User: The target is a GIY-YIG nuclease family protein from Paenibacillus.

Target sequence: MKPEERKQAGNLYAHSHRLMGVYGLKHKQSGKWFIASAMNVEGKRNGLYFTLNMGGHINKRLSEDWKRDGEDAFEFHLLEELKPEEEYVANDEDRKKYVSRLKKLEEQWLNKLQPYEENGYHNRPADK

Starting binder: EFYRNAALFLDWLDDLLDKEESPHNKRVLRETRAAVRELVRRASPGDPEAEKMAALRAIYLEFLRRIQ

In silico complex, binder last:
Amino acid sequence: MKPEERKQAGNLYAHSHRLMGVYGLKHKQSGKWFIASAMNVEGKRNGLYFTLNMGGHINKRLSEDWKRDGEDAFEFHLLEELKPEEEYVANDEDRKKYVSRLKKLEEQWLNKLQPYEENGYHNRPADK
Amino acid sequence: EFYRNAALFLDWLDDLLDKEESPHNKRVLRETRAAVRELVRRASPGDPEAEKMAALRAIYLEFLRRIQ
């Protein structure tokens, strides 16, 4: 894709391609984090919020705090964007490559924030 | 509440459809999306919020039952 087409595609990219990255949902009063990664952060955010509002999200600790305190008690953060290389992500090989990169970034953020047990919404790996 | 949650669900369903490869799951996703759209279309501002939310939740629970 030519540079000028990429600049204009950047505007369409923001509209037609969701941001990839590591995101966090923070419970403001406690400082607890729920950390995950996605190839479409907005879609995952919308699904996360919807499922929490319906009471069906698998993470019980997060669901309980959400039910008690409501959506406004939480902040959604894009912790780190993963920008695709020069080409549009359109095939299975590119998806697998970016999923692997996203998992590595997610692990780095989990290690940084340590959102485990009483300090967050994740279980420490040894408890799995 | 109702309209916000319906919008969240529809946006999420579109994201899931974009990634889904199973013909069965695609059909479930499209039918769920259609059901939510129809519920939104029929909803009236005067309808009790709890009834609209219960209908939305019913669509979600059926979606969960059908998706593989």
């Amino acid at each position: 894709m030519k540079p000028e087409e990429r600049k204009q595609a950047g505007n369409l990219y923001a509209h037609s391609h969701r941001l990839m990255g590591v995101y966090g949902l923070k419970h403001k009063q406690s400082g607890k984090w729920f950390i995950a990664s996605a190839m479409n952060v907005e879609g995952k955010r919308n699904g996360l919020y919807f499922t929490l509002n319906m009471g069906g999200h698998i993470n019980k600790r997060l669901s309980e705090d959400w039910k008690r305190d409501g959506e406004d008690a939480f902040e959604f953060h894009l912790l780190e964007e993963l920008k695709p290389e020069e080409e549009y992500v359109a095939n299975d090989e590119d998806r697998k490559k970016y999923v692997s990169r996203l998992k590595k970034l997610e692990e780095q953020w989990l290690n940084k924030l340590q959102p485990y047990e009483e300090n967050g919404y994740h279980n420490r790996p040894a408890d799995k | 509440e109702f309209y916000r949650n319906a919008a969240l669900f529809l946006d999420w369903l579109d994201d899931l459809l974009d990634k889904e490869e199973s013909p069965h799951n695609k059909r479930v996703l499209r039918e769920t999306r259609a059901a939510v759209r129809e519920l939104v279309r029929r909803a009236s501002p005067g309808d009790p919020e709890a009834e609209k939310m219960a209908a939305l939740r019913a669509i979600y629970l059926e979606f969960l039952r059908r998706i593989q």

All structures and binding effects here are computed predictions, not experimental findings. How does the binder fare with F9T+K19E?

Model: F9T+K19E is a far poorer predicted binder than the starting design, which remains the incumbent. On the binder's first helix, Phe9 rests against target Phe50, while Lys19 lies near the similarly charged target Lys44. The variant cannot be placed reliably, so its contacts are unknown. Losing an aromatic ring may outweigh any relief of repulsion, but the two edits cannot be judged separately.

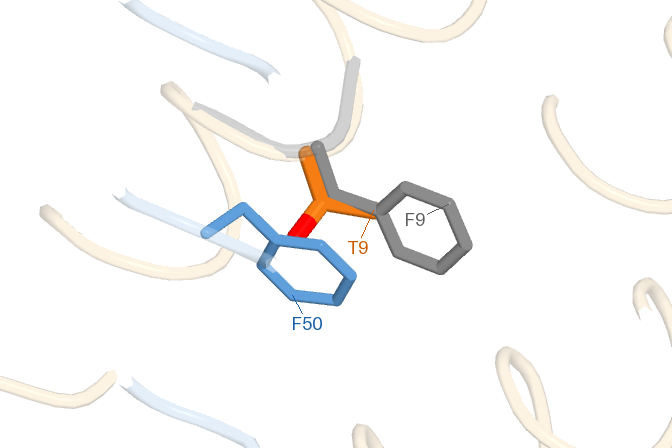
F9T is overlaid on the earlier design's pose, with the old side chain gray, the new one orange and target Phe50 blue. Here and below, any dashes link polar atoms that lie close in one sampled model; the text counts only contacts that most of the models share.

User: What does W12G do?

Model: The W12G variant is predicted to bind much more weakly. Binder Trp12, on the first helix, covers target Gly47, Phe50 and Thr51, and without it no dependable binding arrangement emerges. Its broad ring probably fills the space over the target's glycine. A glycine in the binder leaves that space empty and may also loosen the helix.

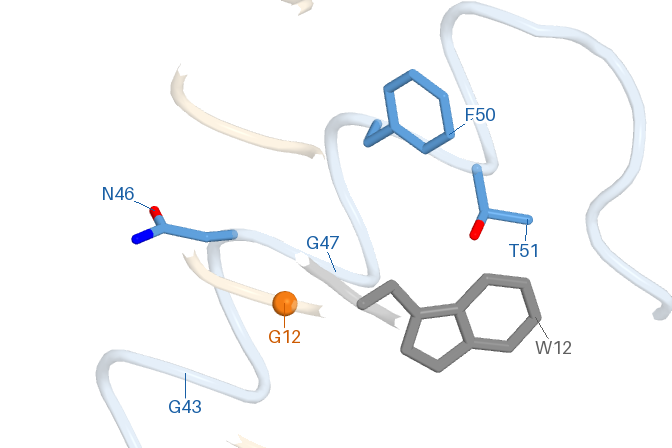
W12G is shown with target Gly43, Asn46, Gly47, Phe50 and Thr51.

User: And E21K?

Model: E21K is a better predicted binder and becomes the incumbent. Glu21, in a binder loop, sits near target Asp92, bringing negative charges together. Lys21 forms a salt bridge with that aspartate instead, so the gain plausibly comes from removing repulsion, adding attraction, or both.

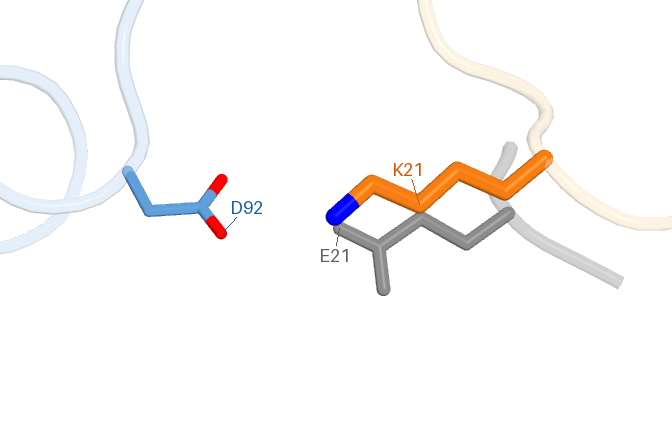
E21K appears beside target Asp92.

User: What happens with F9I+Y60T?

Model: F9I+Y60T is predicted to bind far more weakly than the incumbent. Binder Phe9 touches target Phe50, and Tyr60, on the binder's third helix, lies against target Phe50, Thr51 and Met54. The variant's position on the target is uncertain. Smaller, branched side chains probably cannot cover this largely nonpolar patch as the rings do, though neither edit is isolated.

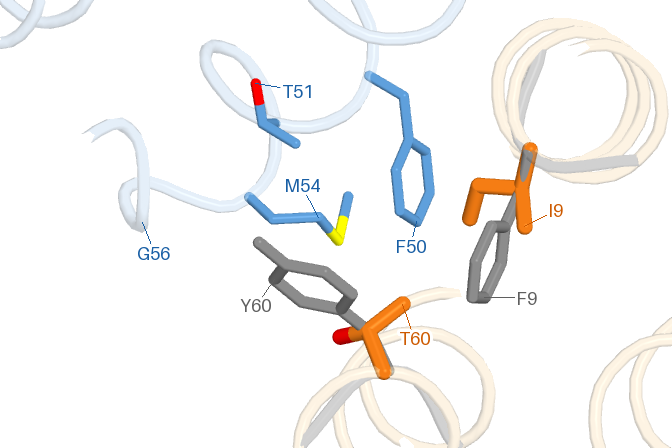
F9I+Y60T is overlaid on the earlier design's pose, near target Phe50, Thr51, Met54 and Gly56.

User: How about K26R?

Model: K26R leaves predicted binding about the same, and the incumbent stays. At this position on the binder's second helix, neither lysine nor arginine keeps a lasting contact with the target. That fits a neutral result for a swap that preserves charge.

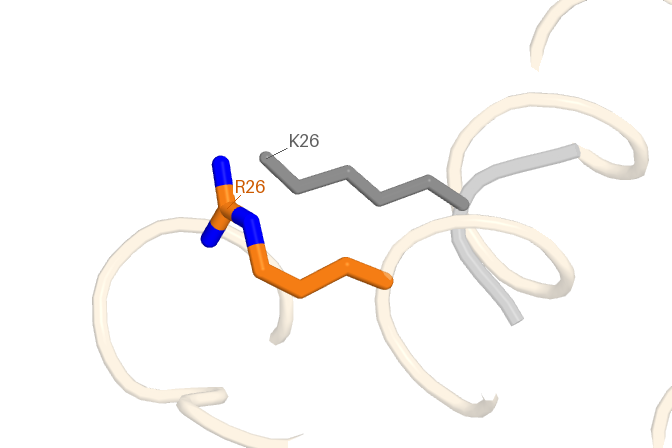
K26R is shown with no target residue near enough to draw.

User: What about F9W?

Model: F9W is a much poorer predicted binder. Trp9 meets target Phe50 as Phe9 does, but binder Asp11 loses its hydrogen bond and packing with target Asn46. The larger ring may push the first helix out of place, which suggests that size matters here as well as aromatic character.

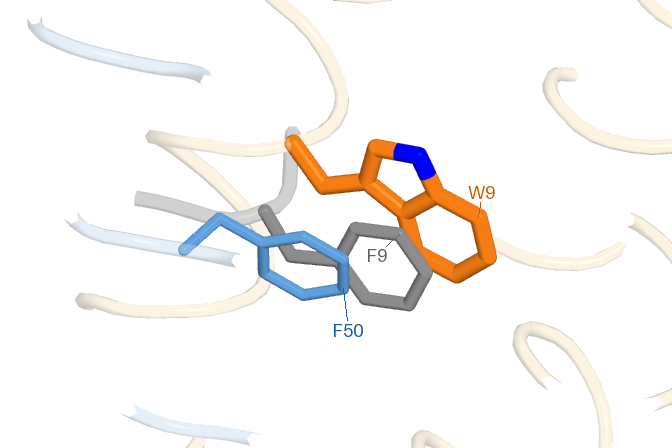
F9W is drawn beside target Phe50.

User: How does N5Y+D18E compare?

Model: N5Y+D18E is predicted to bind much more weakly. Both edits are on the binder's first helix. Asn5 hydrogen-bonds to target Asn53 and touches target Met54, whereas Tyr5 lies against target Phe50, Asn53 and Met54 without that bond. Binder position 18 has no persistent partner on either side of this comparison. Binder Arg4 also ceases to sit near the like charge of target Arg45, which should be harmless. The missing hydrogen bond is a plausible cause, but the pair leaves that open.

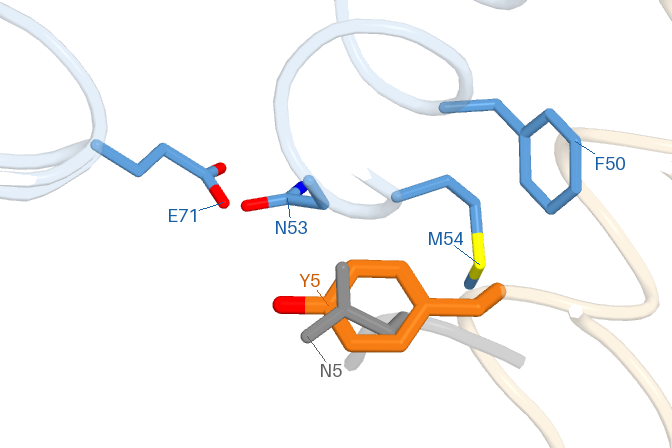
N5Y is shown among target Phe50, Asn53, Met54 and Glu71.

User: What comes of L8M+D11S?

Model: L8M+D11S is predicted to bind more tightly, and both edits join E21K in the incumbent. On the binder's first helix, Met8 nestles against target Asn46, Tyr49 and Phe50, as Leu8 does. Ser11 keeps Asp11's hydrogen bond and packing with target Asn46 while removing a negative charge near target Glu42. Binder Asn5 loses touch with target Met54. Less repulsion, a better fit from flexible methionine, or both could explain the gain.

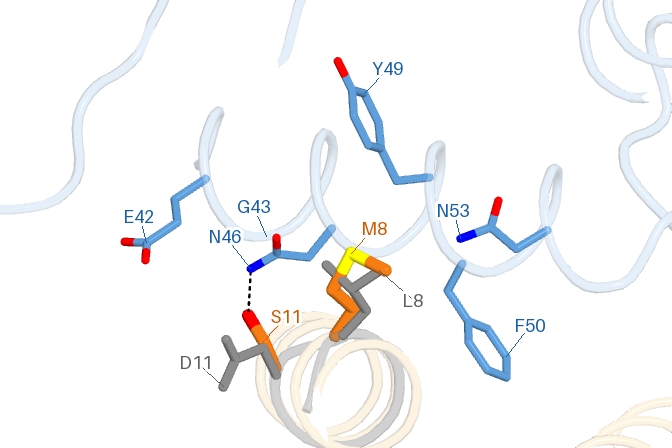
L8M+D11S is shown with target residues including Glu42, Asn46, Tyr49 and Phe50.

User: And M8S+S11N, at the same positions?

Model: M8S+S11N is a far poorer predicted binder. The incumbent's Met8 reaches target Asn46, Tyr49 and Phe50, and its Ser11 bonds to target Asn46, but the variant has no trustworthy placement. Serine is probably too small and polar for the aromatic patch, and asparagine may fit poorly at position 11. Their shares of the loss are unknown.

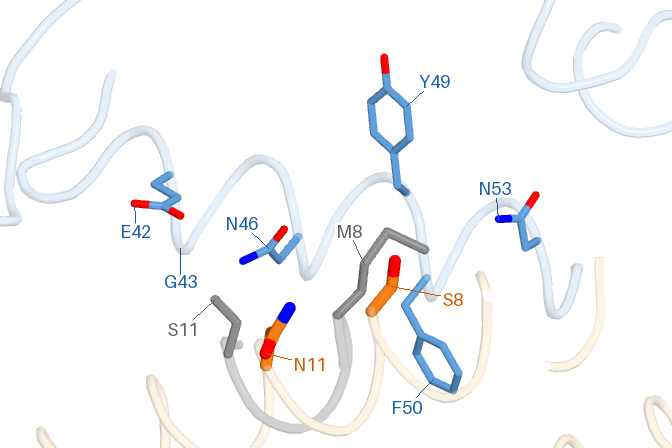
M8S+S11N appears with target residues including Glu42, Asn46, Tyr49 and Phe50.

User: What is the effect of D15Q?

Model: The D15Q variant is predicted to bind more weakly. Asp15, on the binder's first helix, hydrogen-bonds to target Asn40 and sits against both it and target Gly43. Gln15 retains only the glycine contact. Glutamine can form hydrogen bonds, but its extra length may carry the amide past this partner.

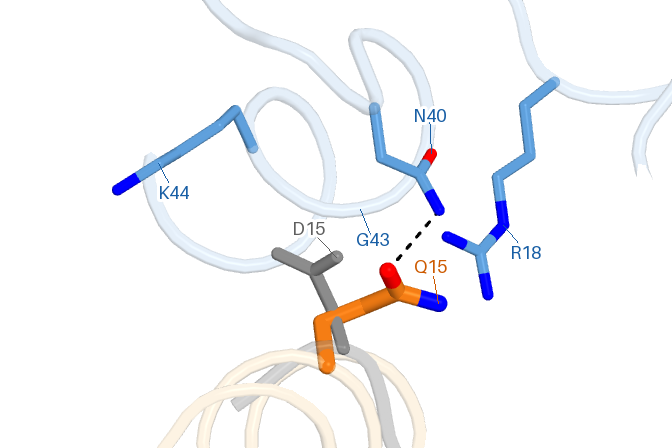
D15Q is drawn with target Arg18, Asn40, Gly43 and Lys44.

User: How does K21R fare?

Model: K21R is predicted to bind about as tightly as the incumbent, so lysine stays. In the current binder loop, Lys21 no longer holds a steady contact. Arg21 forms a salt bridge with target Asp92 but also approaches the positive target Arg95, and those effects may cancel. This hints that E21K helps mainly by removing the glutamate.

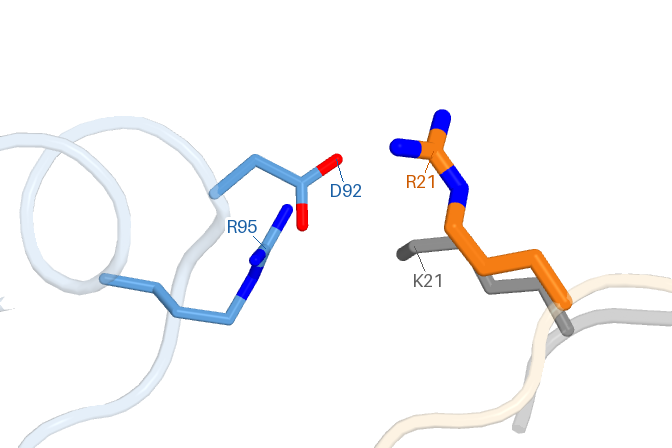
K21R is shown near target Asp92 and Arg95.

User: What about D15S+R57A?

Model: D15S+R57A is a poorer predicted binder. Unlike Asp15, binder Ser15 only grazes target Asn40 and Gly43, with no hydrogen bond. On the binder's third helix, Arg57 leans on target Met54 and hydrogen-bonds to its backbone, while Ala57 hardly reaches it. Both shorter side chains give up contacts, so either could account for the decline.

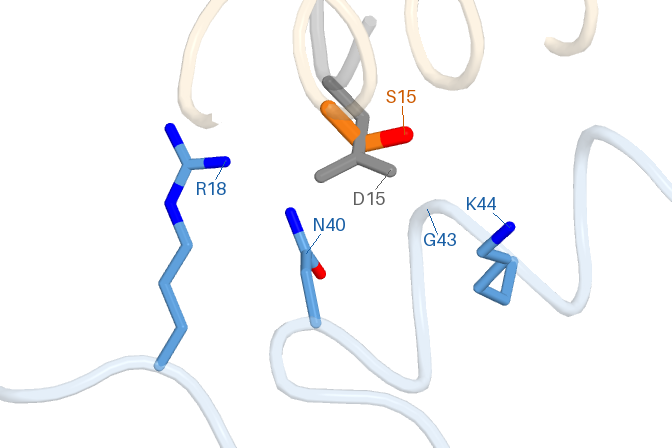
D15S appears with target Arg18, Asn40, Gly43 and Lys44.

User: What does N5H do?

Model: N5H is a comparable predicted binder and is not carried forward. Like Asn5, binder His5 touches target Phe50 and Asn53 and hydrogen-bonds to the latter. It also reaches target Met54, and binder Arg4 is no longer close to target Arg45, with no evident net benefit. Histidine's ring nitrogens seem able to stand in for the amide.

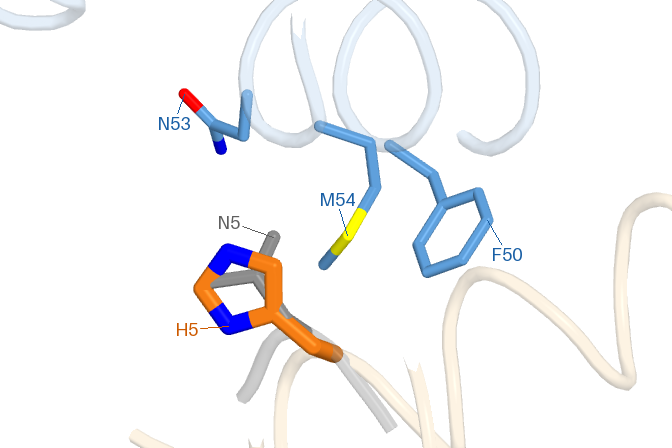
N5H is drawn with target Phe50, Asn53 and Met54.

User: And D15T?

Model: With D15T, predicted binding is essentially unchanged, and Asp15 stays. Binder Thr15 keeps the hydrogen bond and packing with target Asn40 while losing the contact with target Gly43. Set beside glutamine and serine, which both lack that bond, it suggests that reaching Asn40 matters more than carrying a negative charge.

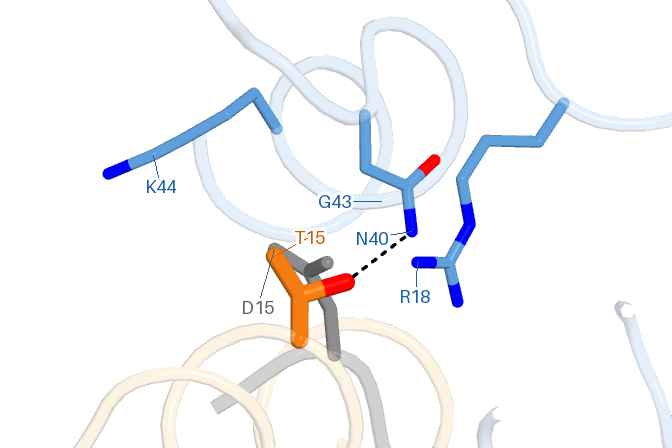
D15T is shown beside target Arg18, Asn40, Gly43 and Lys44.

User: How does N5Y do alone?

Model: N5Y alone is predicted to bind more weakly. Binder Tyr5 still touches target Phe50 and Asn53 but lacks Asn5's hydrogen bond to Asn53. A new contact between binder Leu56 and target Met54 apparently does not compensate. Since histidine keeps the bond and is tolerated, its loss is the likely cost. The larger drop with N5Y+D18E comes from a different incumbent, so the difference cannot be assigned to D18E.

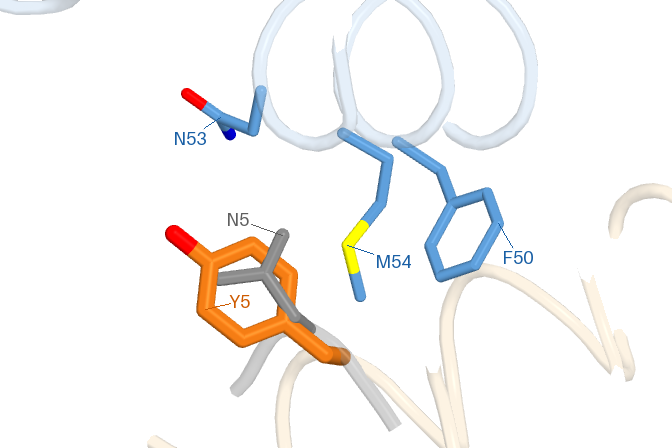
N5Y appears beside target Phe50, Asn53 and Met54.

User: What happens with R4N?

Model: R4N makes little difference to predicted binding, and the incumbent stands. Arg4, on the binder's first helix, forms a salt bridge with target Glu71 but lies near the positive target Arg45. Asn4 has no lasting contact, while binder Asp18 gains a salt bridge with target Arg95. These electrostatic changes may roughly balance.

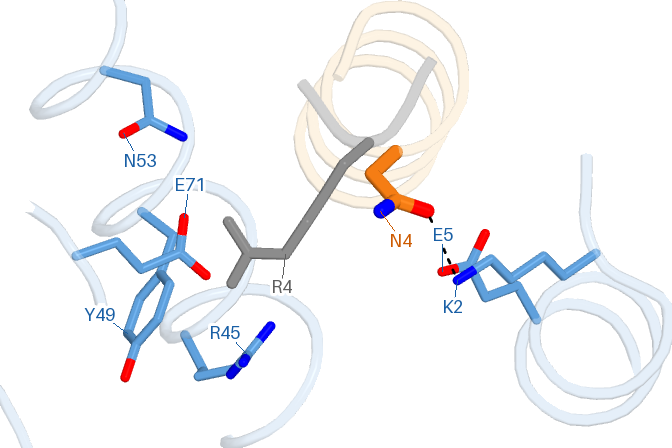
R4N is shown with target residues including Arg45, Tyr49 and Glu71.

User: Which design ranks highest overall?

Model: The one carrying L8M+D11S+E21K, which is a far better predicted binder than the start and has a confidently modelled interface.

Its sequence: EFYRNAAMFLSWLDDLLDKEKSPHNKRVLRETRAAVRELVRRASPGDPEAEKMAALRAIYLEFLRRIQ

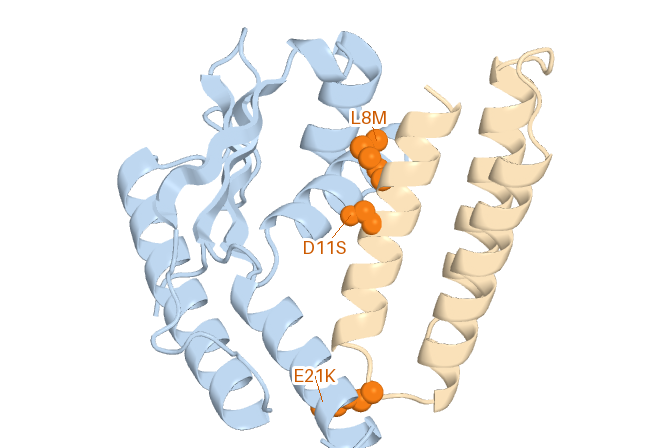
The whole final complex shows the target in pale blue and the binder in pale orange, with the L8M+D11S+E21K side chains as orange spheres.

User: What does this target want from a binder?

Model: The predictions favor a nonpolar cluster around target Phe50, supplied by binder Met8, Phe9, Trp12, Leu56 and Tyr60. Single edits support a broad ring at position 12 and phenylalanine over the bulkier tryptophan at 9. Support for a long nonpolar side chain at 8, a ring at 60 and arginine at 57, reaching target Met54, comes only from paired edits.

Around that cluster, they favor well-placed hydrogen bonds: asparagine or histidine at binder position 5 for target Asn53, serine at 11 for target Asn46, and aspartate or threonine at 15 for target Asn40. Lysine and arginine serve about equally at binder positions 21 and 26, and position 4 tolerates asparagine.

They disfavor shrinking the cluster's side chains, trading those hydrogen bonds for bulk, and placing an acidic residue near target Asp92 or, less certainly, target Glu42.